Designing a minibinder against a Nocardioides STAS domain-containing protein

Target sequence: MAEIEDCVLELGGSLDARSTPEIRTALHDLLSAPGRVVVLDLGAVTSADVVALRVIAAASRLAALRGGRIVLRSAPAPVRRLLTVSRLARLVEVERTPGDVHVPRPRVVRGVTSATPETA

Starting binder: NFMLRMSQKEQEKFWEITFDMGAEDGEAFNKVLKSAGFKGFEDMMEKSEEEEEKMDEEGKNMAKALEKEPKLSPKLKKELIAIIRKNLN

Computed backbone of the complex, before any changes:
């Protein structure tokens, strides 16, 4: 099967200018491995702004170009609405049903307060 | 869309530039998209038509809009224009 380690990146709190540098670092590191599937778990996200969502959308395009995917899990309604009004929605993949995207051996990484790679 | 002529490496560079944009450059680039005739990023990526003439028109509009946007960082402007113009015609 693939040599690539897929993972779940957990984001929480506010996705804004304060958290964007940490989000960039986490996504940059995860996308360095081509073909990786990254599930962004937004279940603990309370708010977002367009700067953070643009970073995520651009990362989704980079992942696709590199043979991988970024999939948004549990995106709250305010986030989904902002994706639509900011014209970013078609750049990202939103999971329709929790768990639809299978990640066989998930590495859970907490992104907003700290990124803690799963020990693999 | 006009990005289809770009090599994979050039498309990656385009999205890497976008990924790195801060708030001011992102806002300025949204103005560039609108000036070039797109409603936003997802509209720039529309694949409904892949005709050579439309791709040239989109690329020319993007290059003009990039040249005219004073708030976009000069380095980003130069890099984006170079990629786009290399792939016209």
């Amino acid at each position: 099967m693939a040599e690539i380690e897929d993972c779940v990146l957990e984001l929480g709190g506010s996705l804004d200018a304060r958290s964007t540098p940490e989000i960039r670092t986490a996504l940059h590191d995860l996308l360095s491995a081509p073909g990786r599937v990254v599930v962004l778990d937004l279940g603990a996200v309370t708010s977002a702004d367009v700067v953070a969502l643009r970073v995520i959308a651009a990362a989704s395009r980079l992942a696709a170009l590199r043979g991988g995917r970024i999939v948004l899990r549990s995106a709250p309604a305010p986030v989904r609405r902002l994706l639509t009004v900011s014209r970013l929605a078609r750049l990202v993949e939103v999971e329709r049903t929790p768990g639809d995207v299978h990640v066989p051996r998930p590495r859970v990484v907490r992104g907003v307060t700290s990124a803690t790679p799963e020990t693999a | 869309n006009f990005m289809l002529r770009m090599s994979q490496k050039e498309q990656e560079k385009f999205w890497e530039i976008t990924f790195d944009m801060g708030a001011e450059d992102g806002e300025a680039f949204n103005k560039v998209l609108k000036s070039a005739g797109f409603k936003g990023f997802e509209d720039m990526m529309e694949k409904s038509e892949e005709e050579e003439e439309k791709m040239d028109e989109e690329g020319k509009n993007m290059a003009k809009a990039l040249e005219k946007e004073p708030k976009l960082s000069p380095k980003l402007k130069k890099e984006l224009i170079a990629i786009i113009r290399k792939n016209l015609n």

All structures and binding outcomes here are computed predictions, not measurements.

The first trial changes the binder's first helix: Q to V at position 8, E to Y at 16 and T to E at 18. Q8 hydrogen-bonds to the backbone of target L65, E16 touches target L62 and salt-bridges target R66, and T18 meets target R54 and A58. The predicted effect on binding is strongly detrimental, with no reliable pose. Losing both the hydrogen bond and the salt bridge may explain it. The starting design remains the incumbent, the best so far.

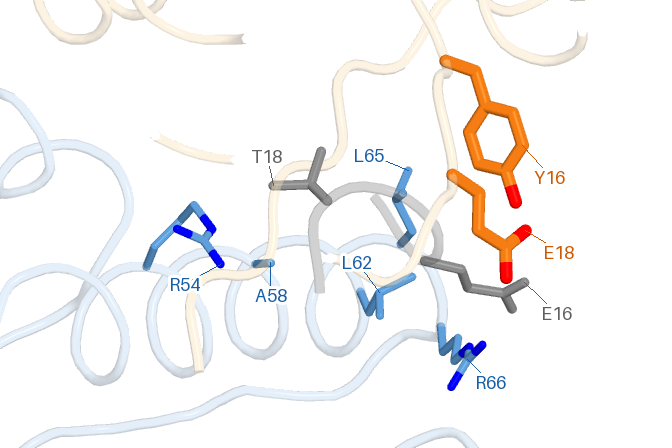
Y16 and E18, overlaid on the earlier pose near target R54, A58, L62 and R66, with old side chains gray, new ones orange and target residues blue. Here and below, any dashes link polar atoms that lie close in one sampled model; the description keeps to bonds found in a majority of the models.

The second trial makes E to R at position 12, F to Y at 19 and G to A at 22. E12 touches target L62 and L65, F19 sits among target R24, L27, V55, A58, A59 and L62, and G22's backbone hydrogen-bonds to target R54. Predicted binding is far lower, and the incumbent stays. No pose is dependable, but tyrosine's hydroxyl may suit F19's largely hydrophobic pocket poorly.

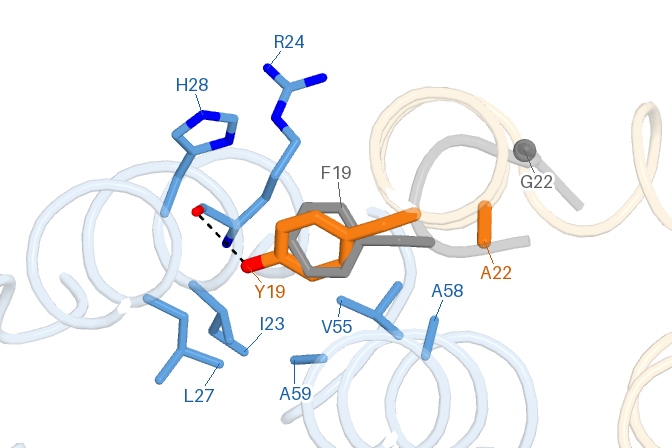
Y19 and A22 with target R24, L27, V55 and A59.

The third trial combines E to I at position 16, F to N at 19 and K to Y at 39, a loop residue against target R87. The computed verdict is severely destabilizing, and the variant is dropped without a credible pose. Small, polar asparagine probably cannot fill phenylalanine's pocket, and isoleucine cannot pair with target R66.

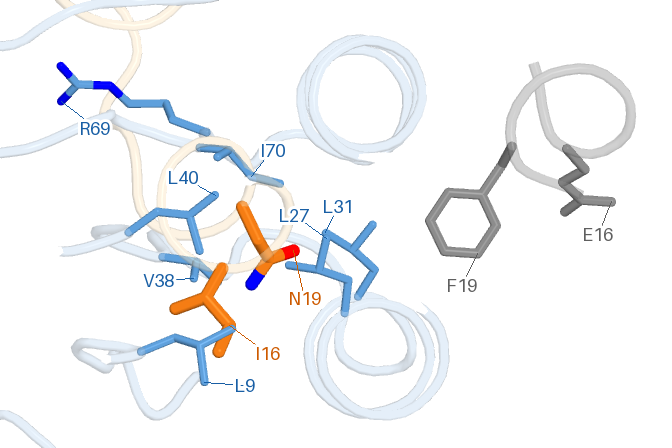
N19 and I16, overlaid on the earlier pose, with target L27, L31, V38 and L40.

The fourth trial makes Q to V at position 11, M to Y at 21 and G to W at 40. Q11 rests on target L65, M21's backbone hydrogen-bonds to target R24 and R54, and G40 grazes target R87. The set seems highly unfavorable to modelled binding and is discarded. Its placement is uncertain, though the loop may need glycine's flexibility.

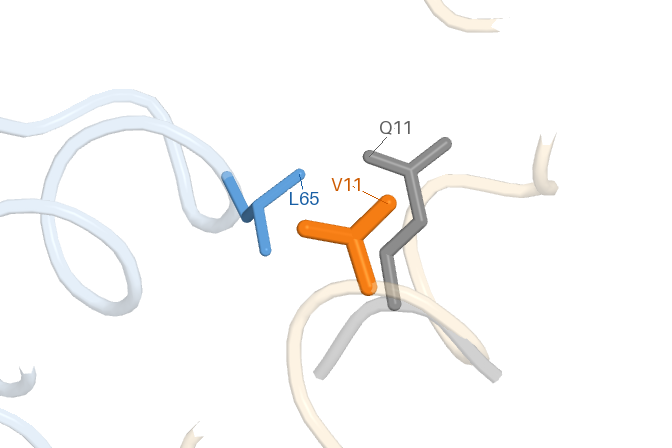
V11, overlaid on the earlier pose beside target L65.

The fifth trial takes E to Q at position 12, beside the target's leucines, with K to R at 39 and G to N at 40, both near target R87. The binder is predicted to bind much less readily and is set aside. No trustworthy pose emerges. Arginine would preserve the like-charge encounter with target R87, but that hardly explains the drop.

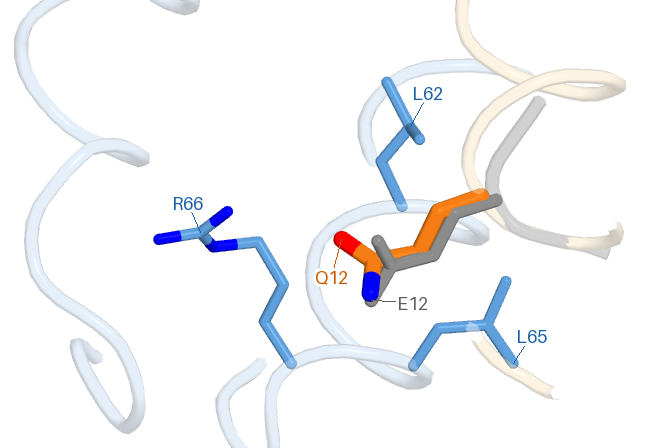
Q12 with target L62, L65 and R66.

The sixth trial makes D to E at position 20, G to L at 26 and D to E at 43. D20 and G26 only brush target R24 and R54 respectively, while D43 salt-bridges target R87. The predicted effect is detrimental, so the incumbent stands. E43 keeps the bridge and L26 reaches target V51 and R54, but binder T18 and M21 lose contacts with target R54, and W15 leaves target L91. The added bulk may disturb the first helix's seating.

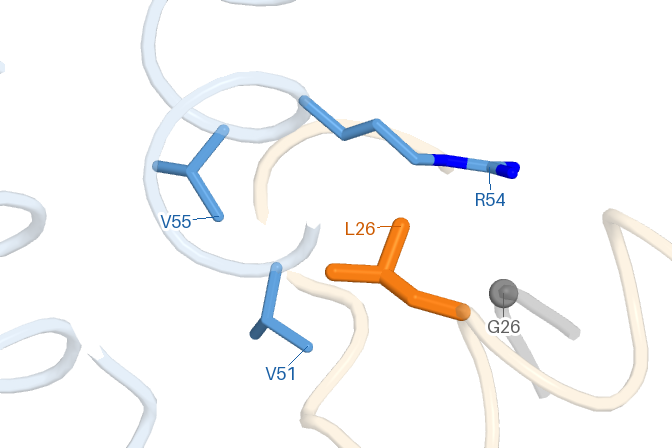
L26 with target V51, R54 and V55.

The seventh trial makes Q to F at position 8, K to Q at 39 and E to Y at 42. Q8 bonds to target L65 and K39 adjoins target R87. E42, in the third helix, salt-bridges that arginine and hydrogen-bonds to the backbone of target A89 and R90. Computed binding is far lower, with no convincing pose, and nothing is kept. Tyrosine probably cannot replace that charged network.

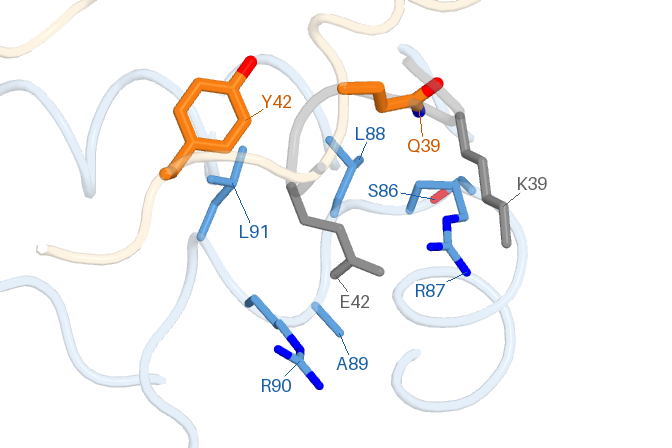
Y42 and Q39, overlaid on the earlier pose near target R87, A89 and R90.

The eighth trial pairs Q to K at position 11, on target L65, with G to S at 40 and D to E at 43, both by target R87. The model's verdict is strongly destabilizing, and the incumbent holds. Without a reliable pose the cause is unclear, although lysine adds positive charge to an arginine-rich interface.

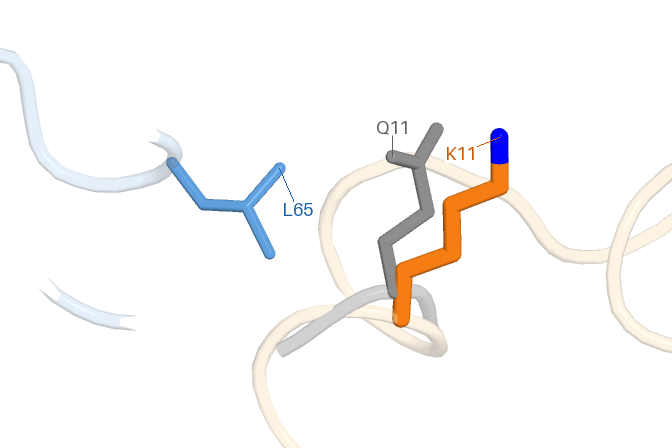
K11 beside target L65.

The ninth trial makes E to Q at position 12, E to L at 42 and D to E at 43. The first residue touches target L62 and L65, and the others salt-bridge target R87. These seem very unfavorable to predicted binding and are dropped, with no secure pose. Removing two negative charges plausibly weakens attraction to the target's arginines.

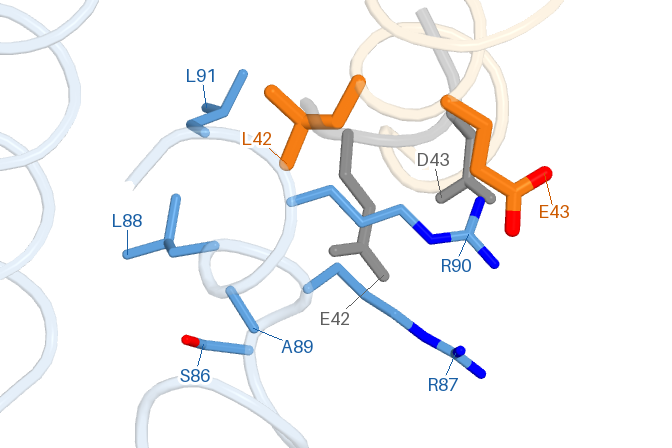
L42 and E43 with target R87, A89 and R90.

The tenth trial shortens three side chains: E to D at positions 12 and 16, both touching target L62, and T to A at 18, against target R54 and A58. The variant is expected to bind far less readily and is rejected. It lacks a dependable pose. Aspartate keeps the charge, but its shorter reach and weaker helix preference may matter.

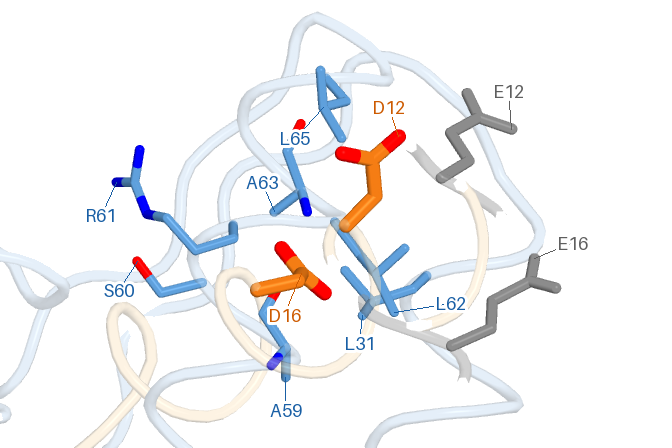
D12 and D16, overlaid on the earlier pose, with target R61, L62 and L65.

The eleventh trial makes Q to F at position 8 and Q to E at 11, both contacting target L65, plus A to L at 23, which skims target V51. The predicted effect is sharply detrimental, leaving no credible pose and the same incumbent. Phenylalanine cannot supply Q8's hydrogen bond, and leucine may be too large at 23.

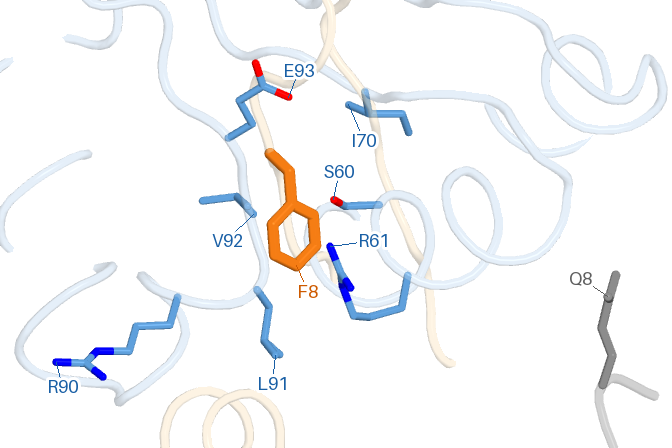
F8, overlaid on the earlier pose, with target R61, R90 and L91.

The twelfth trial makes G to L at position 22, N to E at 30 and E to D at 69. G22's backbone bonds to target R54, while the others have no consistent contact. Predicted binding is higher, and this variant becomes the incumbent. L22 lies against target R54 and E30, in the second helix, salt-bridges it, while D69 stays uninvolved. The pose shifts: binder W15 trades target A58 and L91 for L65, F19 reaches target H28, and A23's backbone bonds to target T20. Engaging both the arginine's hydrocarbon stem and its charged tip probably helps, though no change is tested alone.

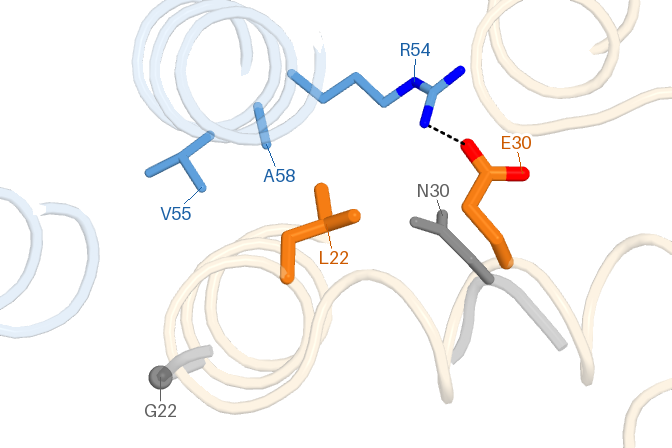
L22 and E30 with target R54, V55 and A58, the old binder overlaid on the new pose.

The thirteenth trial makes A to D at position 23, E to D at 30 and F to Y at 41. A23 now nestles against target T20, R24 and V55, E30 pairs with target R54, and F41 touches target R54 and A58. The computed verdict is heavily destabilizing, with no reliable pose, so the incumbent stays. Aspartate may be too polar at 23 and too short at 30.

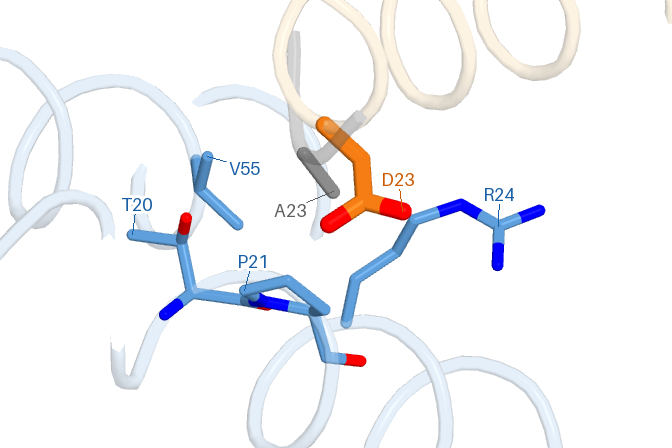
D23 with target T20, P21, R24 and V55.

The fourteenth trial makes Q to F at position 11, L to F at 22 and E to D at 49, which contact target L65, R54 and R61 respectively. The combination seems markedly unfavorable to predicted binding and is discarded. All three keep their partners, and binder A23 loses its packing against target T20. These contacts do not explain so large a fall.

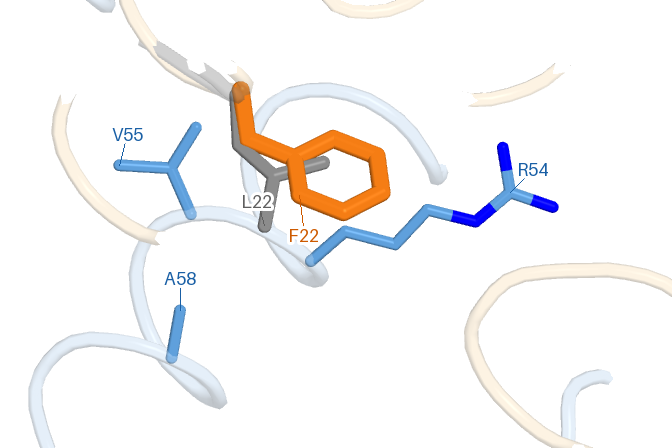
F22 with target R54, V55 and A58.

The fifteenth trial makes W to K at position 15, A to S at 23 and S to E at 48. W15 covers target R61, L62 and L65, A23 adjoins target T20, and S48 hydrogen-bonds to target R61. The variant is predicted to bind much less readily and is not kept. K15 retains tryptophan's neighbors, but S23 packs less, E48 disengages, and binder Q8 and Q11 release target L65. Lysine is probably a poor substitute for a broad ring, especially beside arginine.

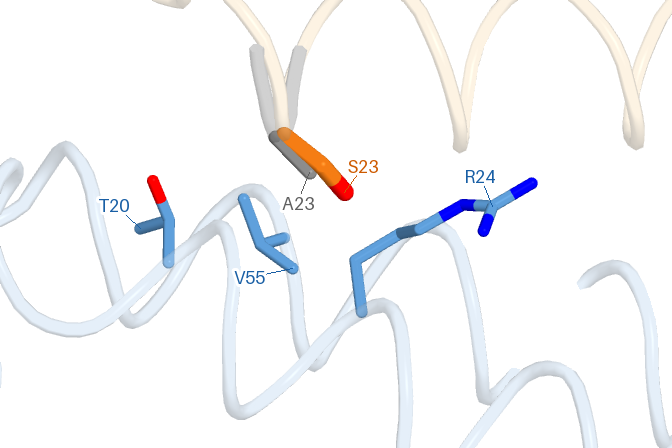
S23 with target T20, R24 and V55.

The sixteenth trial makes T to I at position 18, E to K at 27 and F to L at 41. T18 now only grazes target A58, E27 has no lasting contact, and F41 touches target R54 and A58. The predicted effect is favorable, and all three changes are carried forward. I18 remains peripheral, K27 meets target V51, and L41 keeps target R54. Binder L22 gains target V55, and M45's backbone bonds to target R61. The smaller leucine may let the helices settle closer, though credit cannot be separated.

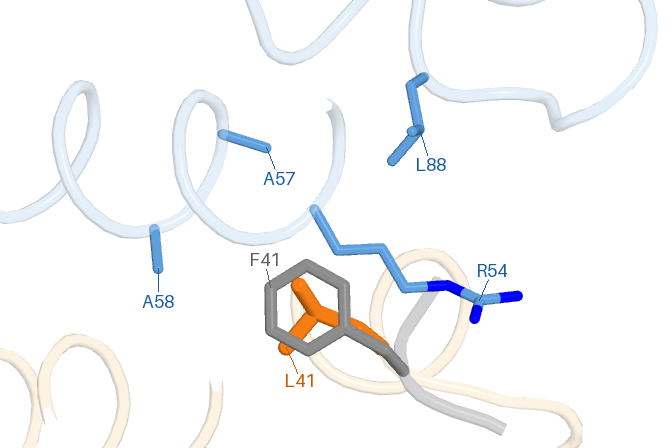
L41 with target R54, A57, A58 and L88.

This design, carrying the changes of the twelfth and sixteenth trials, is the overall best. It is predicted to bind far better than the start, with a confidently modelled interface.

Final binder: NFMLRMSQKEQEKFWEIIFDMLAEDGKAFEKVLKSAGFKGLEDMMEKSEEEEEKMDEEGKNMAKALEKDPKLSPKLKKELIAIIRKNLN

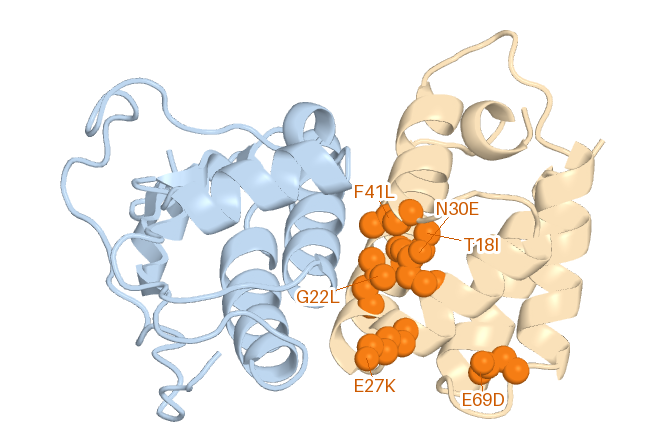
The whole final complex, with the target pale blue, the binder pale orange and the changed side chains as orange spheres.

The predictions favor a hydrophobic center on the binder's first helix: F19 in the pocket around target L27, V55 and A59, W15 across target R61, L62 and L65, and a small A23 against target T20 and V55. Q8 and Q11 hold the edge at target L65. Around this center, acidic side chains meet the target's arginines, with binder E16 pairing with R66, D20 with R24, E30 with R54, E46 with R87 and E49 with R61. Binder leucines at 22 and 41 flank target R54, while M45 covers target A57, R61 and L91.

The predictions argue against polar replacements at binder positions 15, 19 and 23, shortening or neutralizing the interface glutamates, and adding aromatic bulk at the edges. Since every trial combines changes, these are patterns across variants, and no single residue's contribution is established.